Reading a nanobody interface with a Sphingomonas tail assembly chaperone

The target is a tail assembly chaperone from Sphingomonas, or possibly one domain of it. The binding site is mostly helical, with some neighboring loops, and mixes hydrophobic and charged residues.

Target sequence: MLLSRDAILAAPIPTSDVEVPEWGGTVRIRALSARARVDLLDAIYANDAAHTAWKEDQALPEVEREGLPRVDLYEQAILTVIFGIVDENGDQMFSVADYDAFAELDYQTIVSLWQAMQEHARRDPESLKKNSAPARKGASSSGSLSRSAKR

Starting nanobody: EVQVVESGGGLVQPGGSLRLSCAASGFSLSDPAVAVGWYRQAPGNQHERVAIIIYSGKSYYPDSVKGRFTISRDNAKNTGYLQMNSLKSEDTAVYYCATRYVGELFEMTDYWGQGTQVTVSS

Predicted complex (target, then binder):
Amino acid sequence: MLLSRDAILAAPIPTSDVEVPEWGGTVRIRALSARARVDLLDAIYANDAAHTAWKEDQALPEVEREGLPRVDLYEQAILTVIFGIVDENGDQMFSVADYDAFAELDYQTIVSLWQAMQEHARRDPESLKKNSAPARKGASSSGSLSRSAKR
Amino acid sequence: EVQVVESGGGLVQPGGSLRLSCAASGFSLSDPAVAVGWYRQAPGNQHERVAIIIYSGKSYYPDSVKGRFTISRDNAKNTGYLQMNSLKSEDTAVYYCATRYVGELFEMTDYWGQGTQVTVSS
């Protein structure tokens, strides 16, 4: 039976529940939606722009500085976890505004949640194809730009 | 199969203008998960990012080029652009187009072009 317009638009995004013993509870996670991936890119580049502006200000002689606040680069694992945690209704629970709080949490726990999110994404029907990615793989995903290291 | 190719570099006098192009193939620049950037490298220096544009149309520039450079893209032509005005000798570098894609498994993949030389000299 073909799905109606309303049924398609109402289709739930799959979630998984992950126990986090060190927090005494369970966290609900989802795969990153197309919108969440766009928002993740926006957050990364806004952060990089602010970091660059701070660095350029710091490179000036002290008397010429505007005095921009320090901005550190975001850890991608932390950002991914922030975008992937949902509440009981499947709605995103955190935002970029919560980054500093997440950065103070136990990093091993963050990495474990990130790994659980990757495992959950592999069970998504689209991810089950486990991509037959192009043979020509891009280089590191860390934002490095050394062409010679990844050609 | 996936690649980006820069063009439009050359020799120009101080105060002049150039428009660089970044032709993408094997993927779509209109994909919301793709950001387009321009980078430059002078001999002996690290790459410097000079412009980024994301799907929303929002763009970012460092102070060294702000107000002089404008990044844009034409989805119908699958091509990104960097308009460079009021060029200075300090802008002399190899300019690279680079794209970043956020994948379904939370990976980020960068695709870099070969670079195009821009020389600002009287």
């Amino acid at each position: 039976m073909l799905l109606s317009r309303d049924a398609i638009l109402a289709a739930p995004i799959p979630t998984s529940d992950v126990e986090v013993p060190e927090w005494g509870g369970t966290v609900r996670i989802r795969a990153l939606s197309a919108r969440a991936r766009v928002d993740l890119l926006d957050a990364i580049y806004a952060n990089d722009a602010a970091h660059t502006a701070w660095k350029e200000d710091q490179a000036l002689p002290e008397v010429e500085r505007e005095g921009l606040p320090r901005v550190d680069l975001y850890e991608q694992a932390i950002l991914t976890v922030i975008f992937g945690i949902v509440d009981e209704n499947g709605d995103q629970m955190f935002s970029v505004a919560d980054y500093d709080a997440f950065a103070e949490l136990d990093y091993q726990t963050i990495v474990s949640l990130w790994q659980a999110m990757q495992e959950h994404a592999r069970r998504d029907p689209e991810s089950l194809k486990k991509n037959s990615a192009p043979a020509r793989k891009g280089a590191s995903s860390s934002g490095s730009l050394s062409r010679s290291a990844k050609r | 199969e996936v690649q980006v190719v820069e063009s439009g570099g050359g020799l120009v006098q101080p105060g002049g203008s150039l428009r660089l192009s970044c032709a993408a193939s094997g993927f779509s620049l209109s994909d919301p998960a793709v950001a387009v950037g321009w980078y430059r490298q002078a001999p002996g220096n690290q790459h410097e990012r000079v412009a980024i544009i994301i799907y929303s149309g929002k763009s970012y520039y460092p102070d060294s080029v702000k107000g002089r450079f404008t990044i844009s893209r034409d989805n119908a032509k699958n091509t990104g652009y960097l308009q460079m005005n009021s060029l200075k000798s300090e802008d002399t570098a190899v300019y690279y187009c680079a794209t970043r894609y956020v994948g379904e498994l939370f990976e980020m993949t960068d695709y870099w072009g070969q670079g195009t030389q821009v020389t600002v000299s009287s």

Every structure and effect on binding here is a prediction model's informed guess rather than a measurement. Residues are numbered sequentially along each chain, without an antibody numbering scheme.

At the start, the nanobody's binding loops, CDR1 to CDR3, gather around the target helix carrying Arg37, Asp42 and Tyr45, with CDR3 also reaching toward the target's Gln76 and Met117. Each round mutates the current lead, the best design so far, and is judged against it.

1. Q: The binder's Met108, in CDR3, rests against the target's Ile44 and Gln76. What does Met108 to Val do?

A: The variant is less likely to bind, by the model, and is dropped. No reliable pose emerges, but short, branched valine may fail to reach the surface that methionine covers.

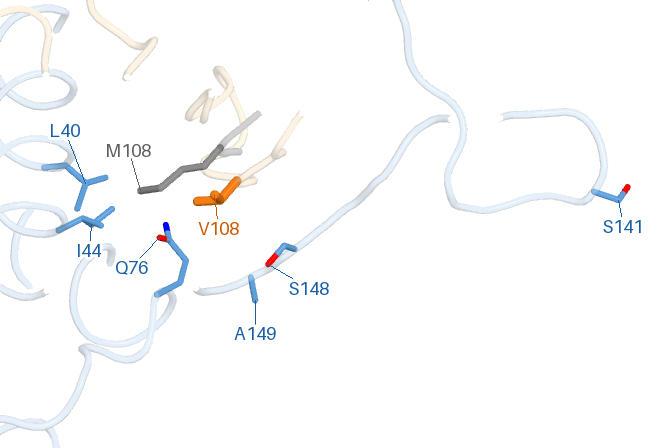
Met108 to Val, with the old side chain in gray, the new one in orange and target residues, including Leu40, Ile44 and Gln76, in blue. In every panel, a dashed line is a polar contact in that particular model; the description keeps to bonds found in a majority of the models.

2. Q: How does Met108 to Leu fare against the same target residues, Ile44 and Gln76?

A: The predicted chance of binding is about the same, so methionine stays. Leucine keeps those contacts in a shifted pose, suggesting that it has the reach valine lacks.

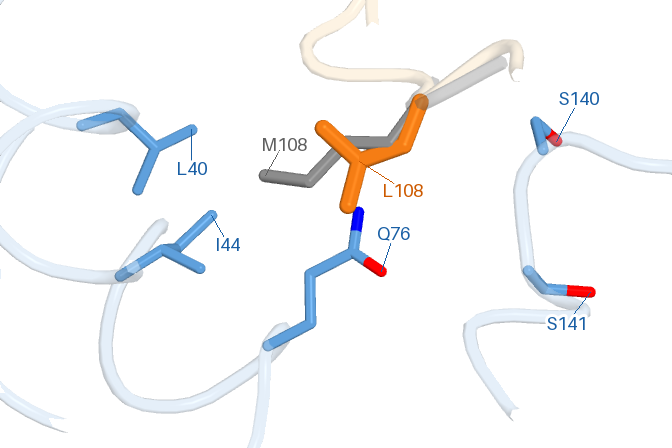
Met108 to Leu beside the target's Leu40, Ile44 and Gln76.

3. Q: Pro32 in CDR1 only grazes the target's Val38 and Leu41. What follows from Pro32 to Leu?

A: Binding becomes less likely in the model, and proline is kept. The complex cannot be placed with confidence; perhaps proline's rigid ring matters for the shape of the loop.

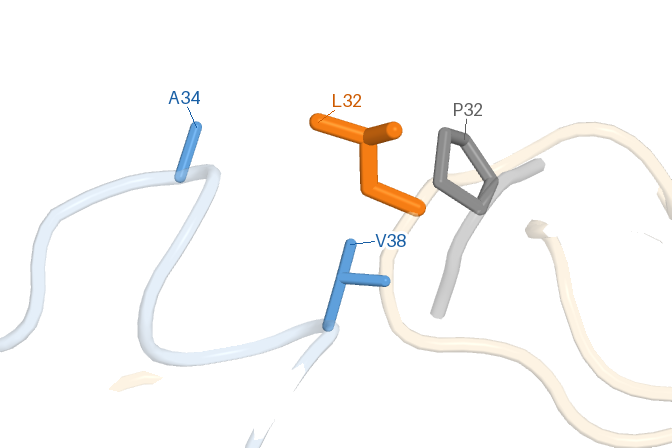
Pro32 to Leu near the target's Ala34 and Val38.

4. Q: Its CDR1 neighbor Ala33 also brushes the target's Val38 and Leu41. What about Ala33 to Met?

A: The model finds this variant far less likely to bind, so alanine remains. There is no trustworthy pose to inspect, though a long side chain may not fit so close to the helix.

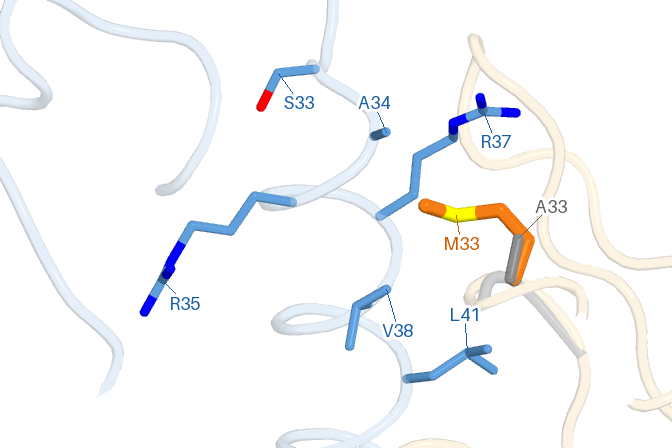
Ala33 to Met, laid onto the current lead's pose, with the target's Arg37, Val38 and Leu41.

5. Q: In CDR3, Arg100 lightly contacts the target's Ile44, Tyr45 and Ser141 through Ser144. The binder's Val102 leans on the target's Leu41 and hydrogen-bonds through its backbone to Arg37. What happens with Arg100 to Leu plus Val102 to Trp?

A: The pair is far less likely to bind, by the model, and is set aside. The pose is uncertain. Tryptophan could crowd the helix, or the lost charge could matter, but the effects cannot be separated.

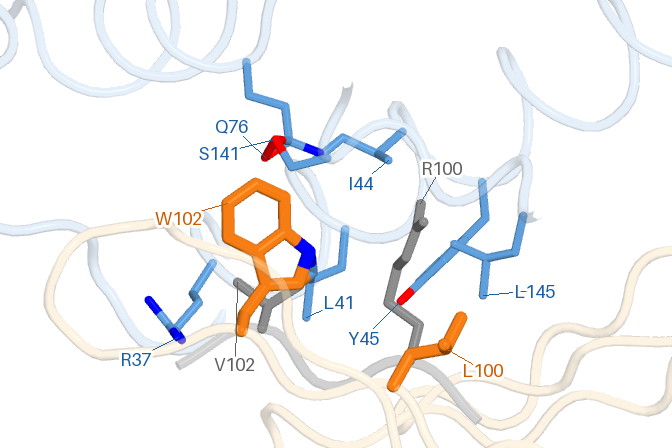
Arg100 to Leu and Val102 to Trp, with the target's Arg37, Leu41, Ile44 and Tyr45.

6. Q: Ile54 in CDR2 lies against the target's Asp42 and Tyr45. What does Ile54 to Leu change?

A: By the model, the variant is more likely to bind, and it becomes the current lead. Leucine has the same partners, but the pose moves: the binder's Ala35 meets the target's Leu41, and the binder's Tyr111 hydrogen-bonds to the target backbone at Ala135. Moving the side chain's branch point may let the nanobody settle more snugly.

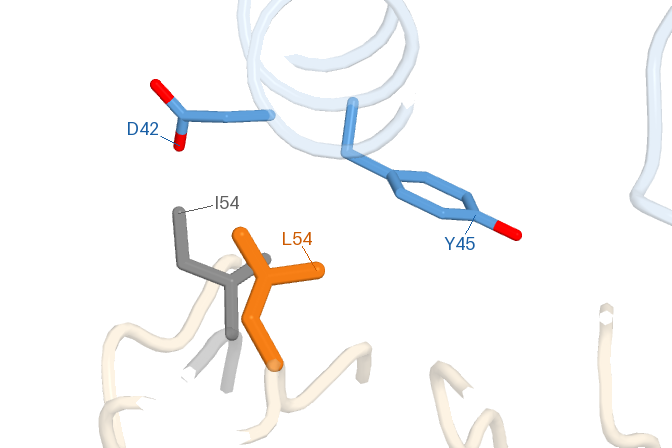
Ile54 to Leu against the target's Asp42 and Tyr45.

7. Q: The binder's Arg100 now sits against the target's Leu41. How does Arg100 to Lys compare?

A: It is about as likely to bind, by the model, and arginine stays. Lysine keeps the positive charge and touches the target's Leu41 and Tyr45, while the shifted pose loses the hydrogen bond from the binder's Tyr111. Gain and loss may cancel.

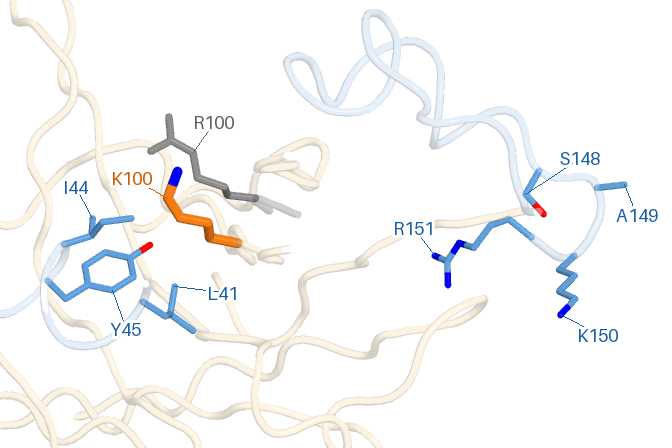
Arg100 to Lys near the target's Leu41, Ile44 and Tyr45.

8. Q: Phe106 in CDR3 nestles among the target's Ala31, Leu32, Thr80, Met117 and Gln118. What comes of Phe106 to Gly?

A: The model rates binding as more likely, making this the current lead. The pose changes, and glycine's backbone hydrogen-bonds to the target's Gln76. The binder's Leu105 gains a backbone hydrogen bond to the target's Trp114, and binder residues Arg49 and Glu104 meet the target's Tyr45 and Ala31, respectively. The binder's Asp63 lets go of the target's Glu56. Removing the ring plausibly lets the loop's backbone approach more closely.

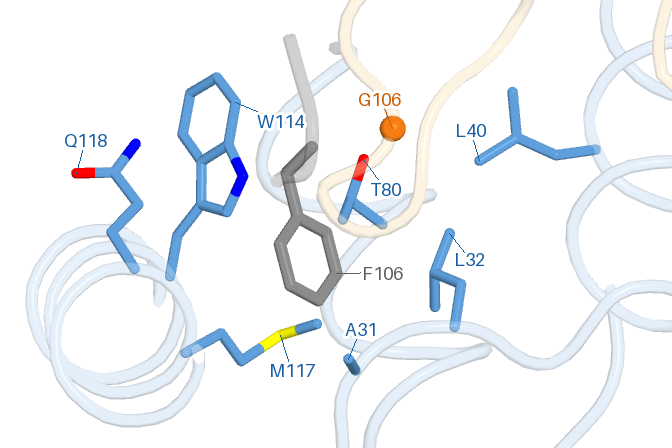
Phe106 to Gly among the target's Leu32, Thr80, Trp114 and Met117.

9. Q: The binder's Leu54 touches the target's Asp42 and Tyr45. Its Leu105 lies on the target's Met117, Gln118 and Ala121, besides bonding to Trp114. How do Leu54 to Phe and Leu105 to Phe fare together?

A: Binding is far less likely, by the model, so both leucines stay. The rings retain those contacts in a shifted pose, and the binder's Phe54 adds the target's Leu41. The contacts do not explain the drop.

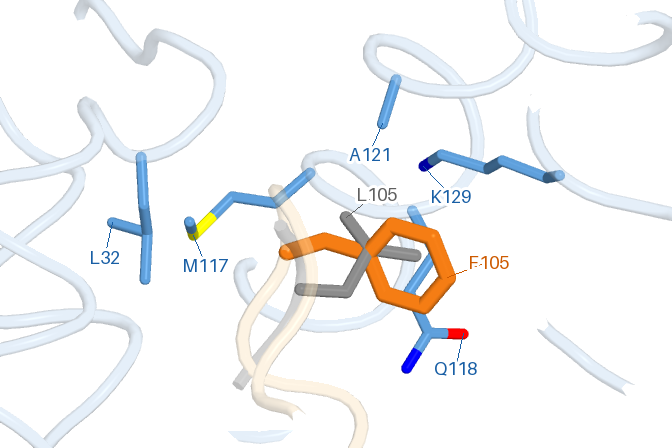
Leu105 to Phe beside the target's Met117, Gln118 and Ala121.

10. Q: Glu104 in CDR3 touches the target's Ala31 and pairs backbone to backbone with its Leu32. What is the effect of Glu104 to Pro?

A: The modelled likelihood of binding hardly moves, and glutamate is retained. Proline loses the Ala31 contact but preserves the backbone hydrogen bond, which may matter more here than the glutamate side chain.

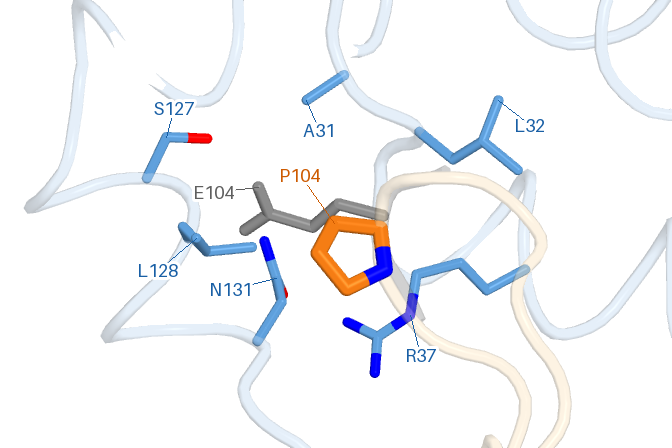
Glu104 to Pro with the target's Ala31, Leu32 and Arg37.

11. Q: The binder's Gly106 bonds through its backbone to the target's Gln76, while Thr109 in CDR3 skims the target's Arg136 and Ser140. What about Gly106 to Tyr with Thr109 to Tyr?

A: This design is less likely to bind, by the model, and is not kept. Tyr106 fills the space around the target's Leu32, Thr80 and Met117 and hydrogen-bonds to its Arg30 backbone, but loses Gln76. Tyr109 only brushes the target's Lys137. As the pose shifts, the binder regains the target's Glu56, but its Lys58 and Tyr60 lose their bonds to the target's Asp42. Bulk at 106 may be responsible, though neither mutation is tested alone.

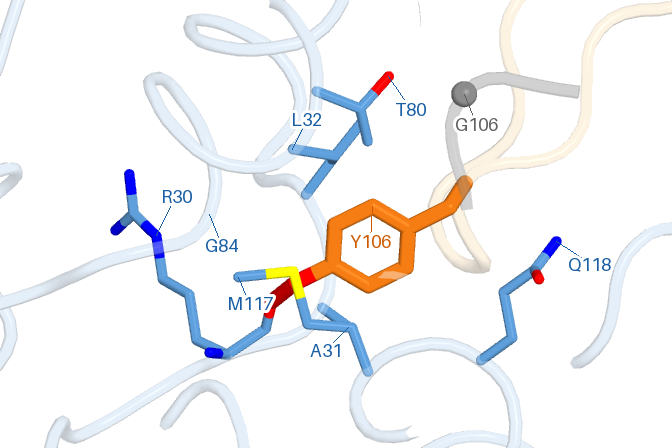
Gly106 to Tyr among the target's Arg30, Leu32, Thr80 and Met117.

12. Q: Ile52 in CDR2 presses on the target's Tyr45, and Tyr101 in CDR3 hydrogen-bonds to the target's Arg37. Where do Ile52 to Phe and Tyr101 to Val take the design?

A: The model judges it far less likely to bind, and the current lead stands. Phe52 touches the target's Tyr45 and Leu145, while Val101 scarcely reaches Arg37. The shifted pose again recovers the target's Glu56 but gives up the salt bridge and hydrogen bond to its Asp42. Those losses may contribute, and either mutation could cause them.

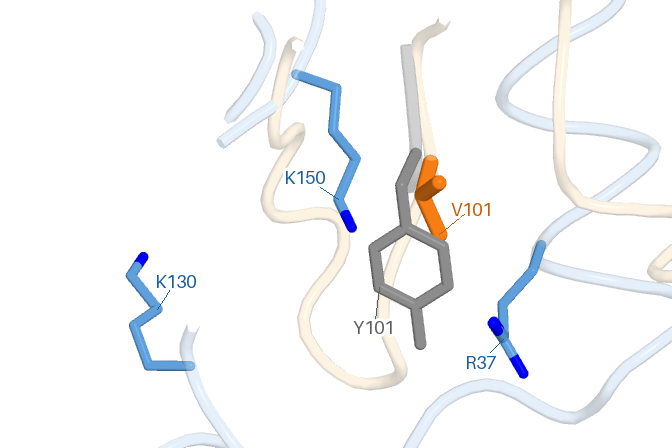
Tyr101 to Val near the target's Arg37, Lys130 and Lys150.

13. Q: The binder's Glu104 contacts the target's Ala31 and Leu32, and its Met108 contacts the target's Ile44 and Gln76. What results from Glu104 to Tyr plus Met108 to Gln?

A: Predicted binding is less likely, so neither is carried forward. Tyr104 trades the backbone pairing with Leu32 for a hydrogen bond to the target's Arg37, and the binder's Leu105 loses its bond to the target's Trp114. Gln108 keeps methionine's partners but is more polar. A displaced loop or a poorer hydrophobic match could be the cause.

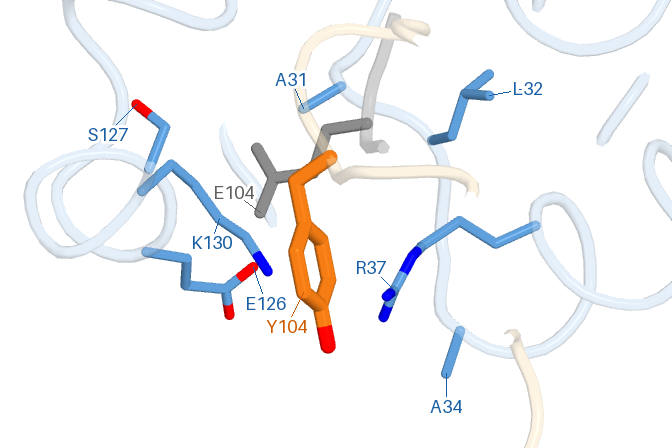
Glu104 to Tyr with the target's Leu32, Arg37 and Lys130.

14. Q: The binder's Tyr101 hydrogen-bonds to the target's Arg37. How does Tyr101 to Arg turn out?

A: Binding is about equally likely in the model, and tyrosine stays. The hydrogen bond gives way to neighboring positive charges, which would normally repel. The contacts do not explain this tolerance, but it suggests the bond is dispensable.

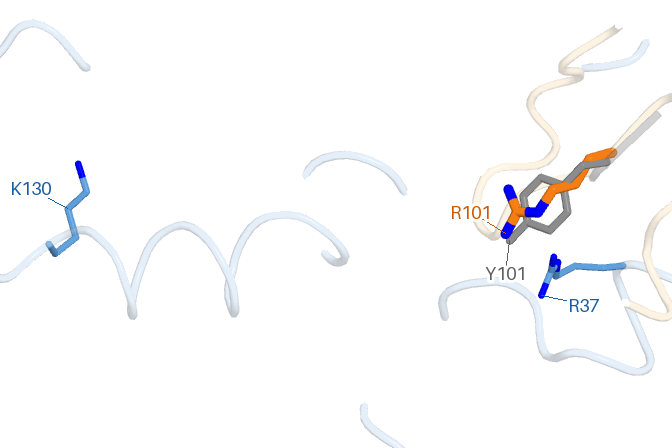
Tyr101 to Arg near the target's Arg37 and Lys130.

15. Q: The binder's Leu105 bonds to the target's Trp114 and covers Met117, Gln118 and Ala121, while the binder's Met108 rests on the target's Ile44 and Gln76. What do Leu105 to Asp and Met108 to Phe do together?

A: The variant is far more likely to bind, by the model, and becomes the current lead. Asp105 keeps the backbone bond to Trp114 and the contact with Gln118, while Phe108 adds the target's Leu40 to methionine's partners. In the adjusted pose, the binder's Glu107 hydrogen-bonds to the target's Gln118, and its Asp63 backbone bonds again to the target's Glu56. The ring may fill a hydrophobic patch better, but the credit belongs to the pair.

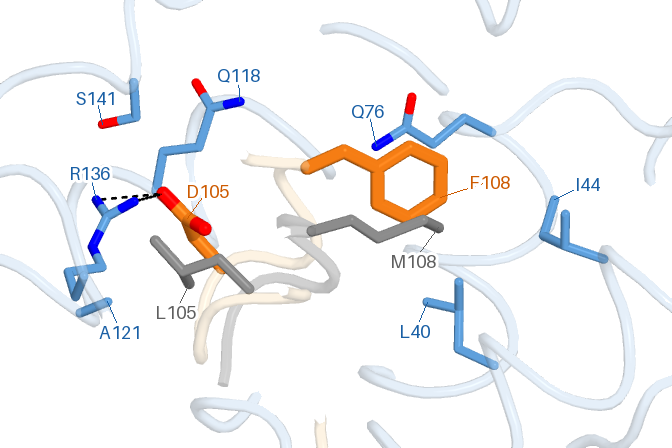
Leu105 to Asp and Met108 to Phe, with the target's Leu40, Ile44, Gln76 and Gln118.

16. Q: The binder's Gly106 holds the target's Gln76 through a backbone hydrogen bond. What does Gly106 to Gln bring?

A: The model makes binding far less likely, and glycine stays. Glutamine keeps that bond and reaches the target's Leu32, Thr80 and Met117, but the pose shifts and the binder's Asp105 loses the target's Trp114 and Gln118. A sizable side chain here probably pushes the neighboring backbone away.

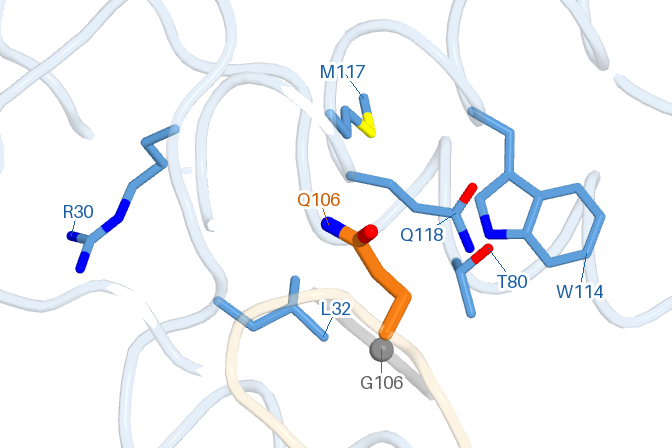
Gly106 to Gln among the target's Leu32, Thr80, Trp114 and Met117.

The best design overall comes from round 15 and carries Ile54 to Leu, Leu105 to Asp, Phe106 to Gly and Met108 to Phe. By the model, it is far more likely to bind than the start, and its interface is confidently predicted.

Final sequence: EVQVVESGGGLVQPGGSLRLSCAASGFSLSDPAVAVGWYRQAPGNQHERVAIILYSGKSYYPDSVKGRFTISRDNAKNTGYLQMNSLKSEDTAVYYCATRYVGEDGEFTDYWGQGTQVTVSS

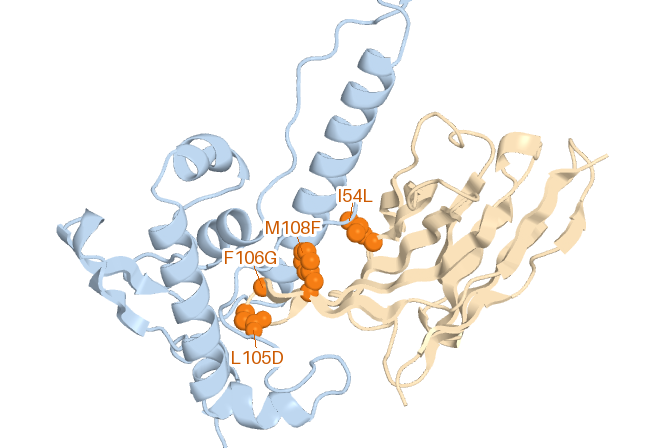
The whole final complex, with the target in pale blue, the binder in pale orange and side chains that differ from the start as orange spheres.

What does this target want from a binder? Around the target's Asp42 and Tyr45, the predictions favor medium-sized aliphatic side chains in CDR2, namely Ile52 and Leu54. Polar contacts flank them: the binder's Lys58 and Tyr60 engage the target's Asp42, and framework residue Arg49 forms a salt bridge with the target's Asp48, though these binder positions are never varied.

In CDR3, the predictions favor backbone hydrogen bonds from positions 102, 104, 105 and 106 to the target's Arg37, Leu32, Trp114 and Gln76, respectively, with glycine at 106 apparently making room. They also favor a hydrophobic side chain with reach at 108, best seen as phenylalanine against the target's Leu40 and Ile44, in combination with the binder's Asp105. Lysine at 100, arginine at 101 and proline at 104 are tolerated.

The predictions argue against larger residues at binder positions 32, 33 and 106, and against valine at 108. Aromatic rings at 52, 54, 102, 104, 105 and 109 also fare poorly, though only paired mutations test them. On this surface, a side chain that touches more of the target does not necessarily make predicted binding more likely.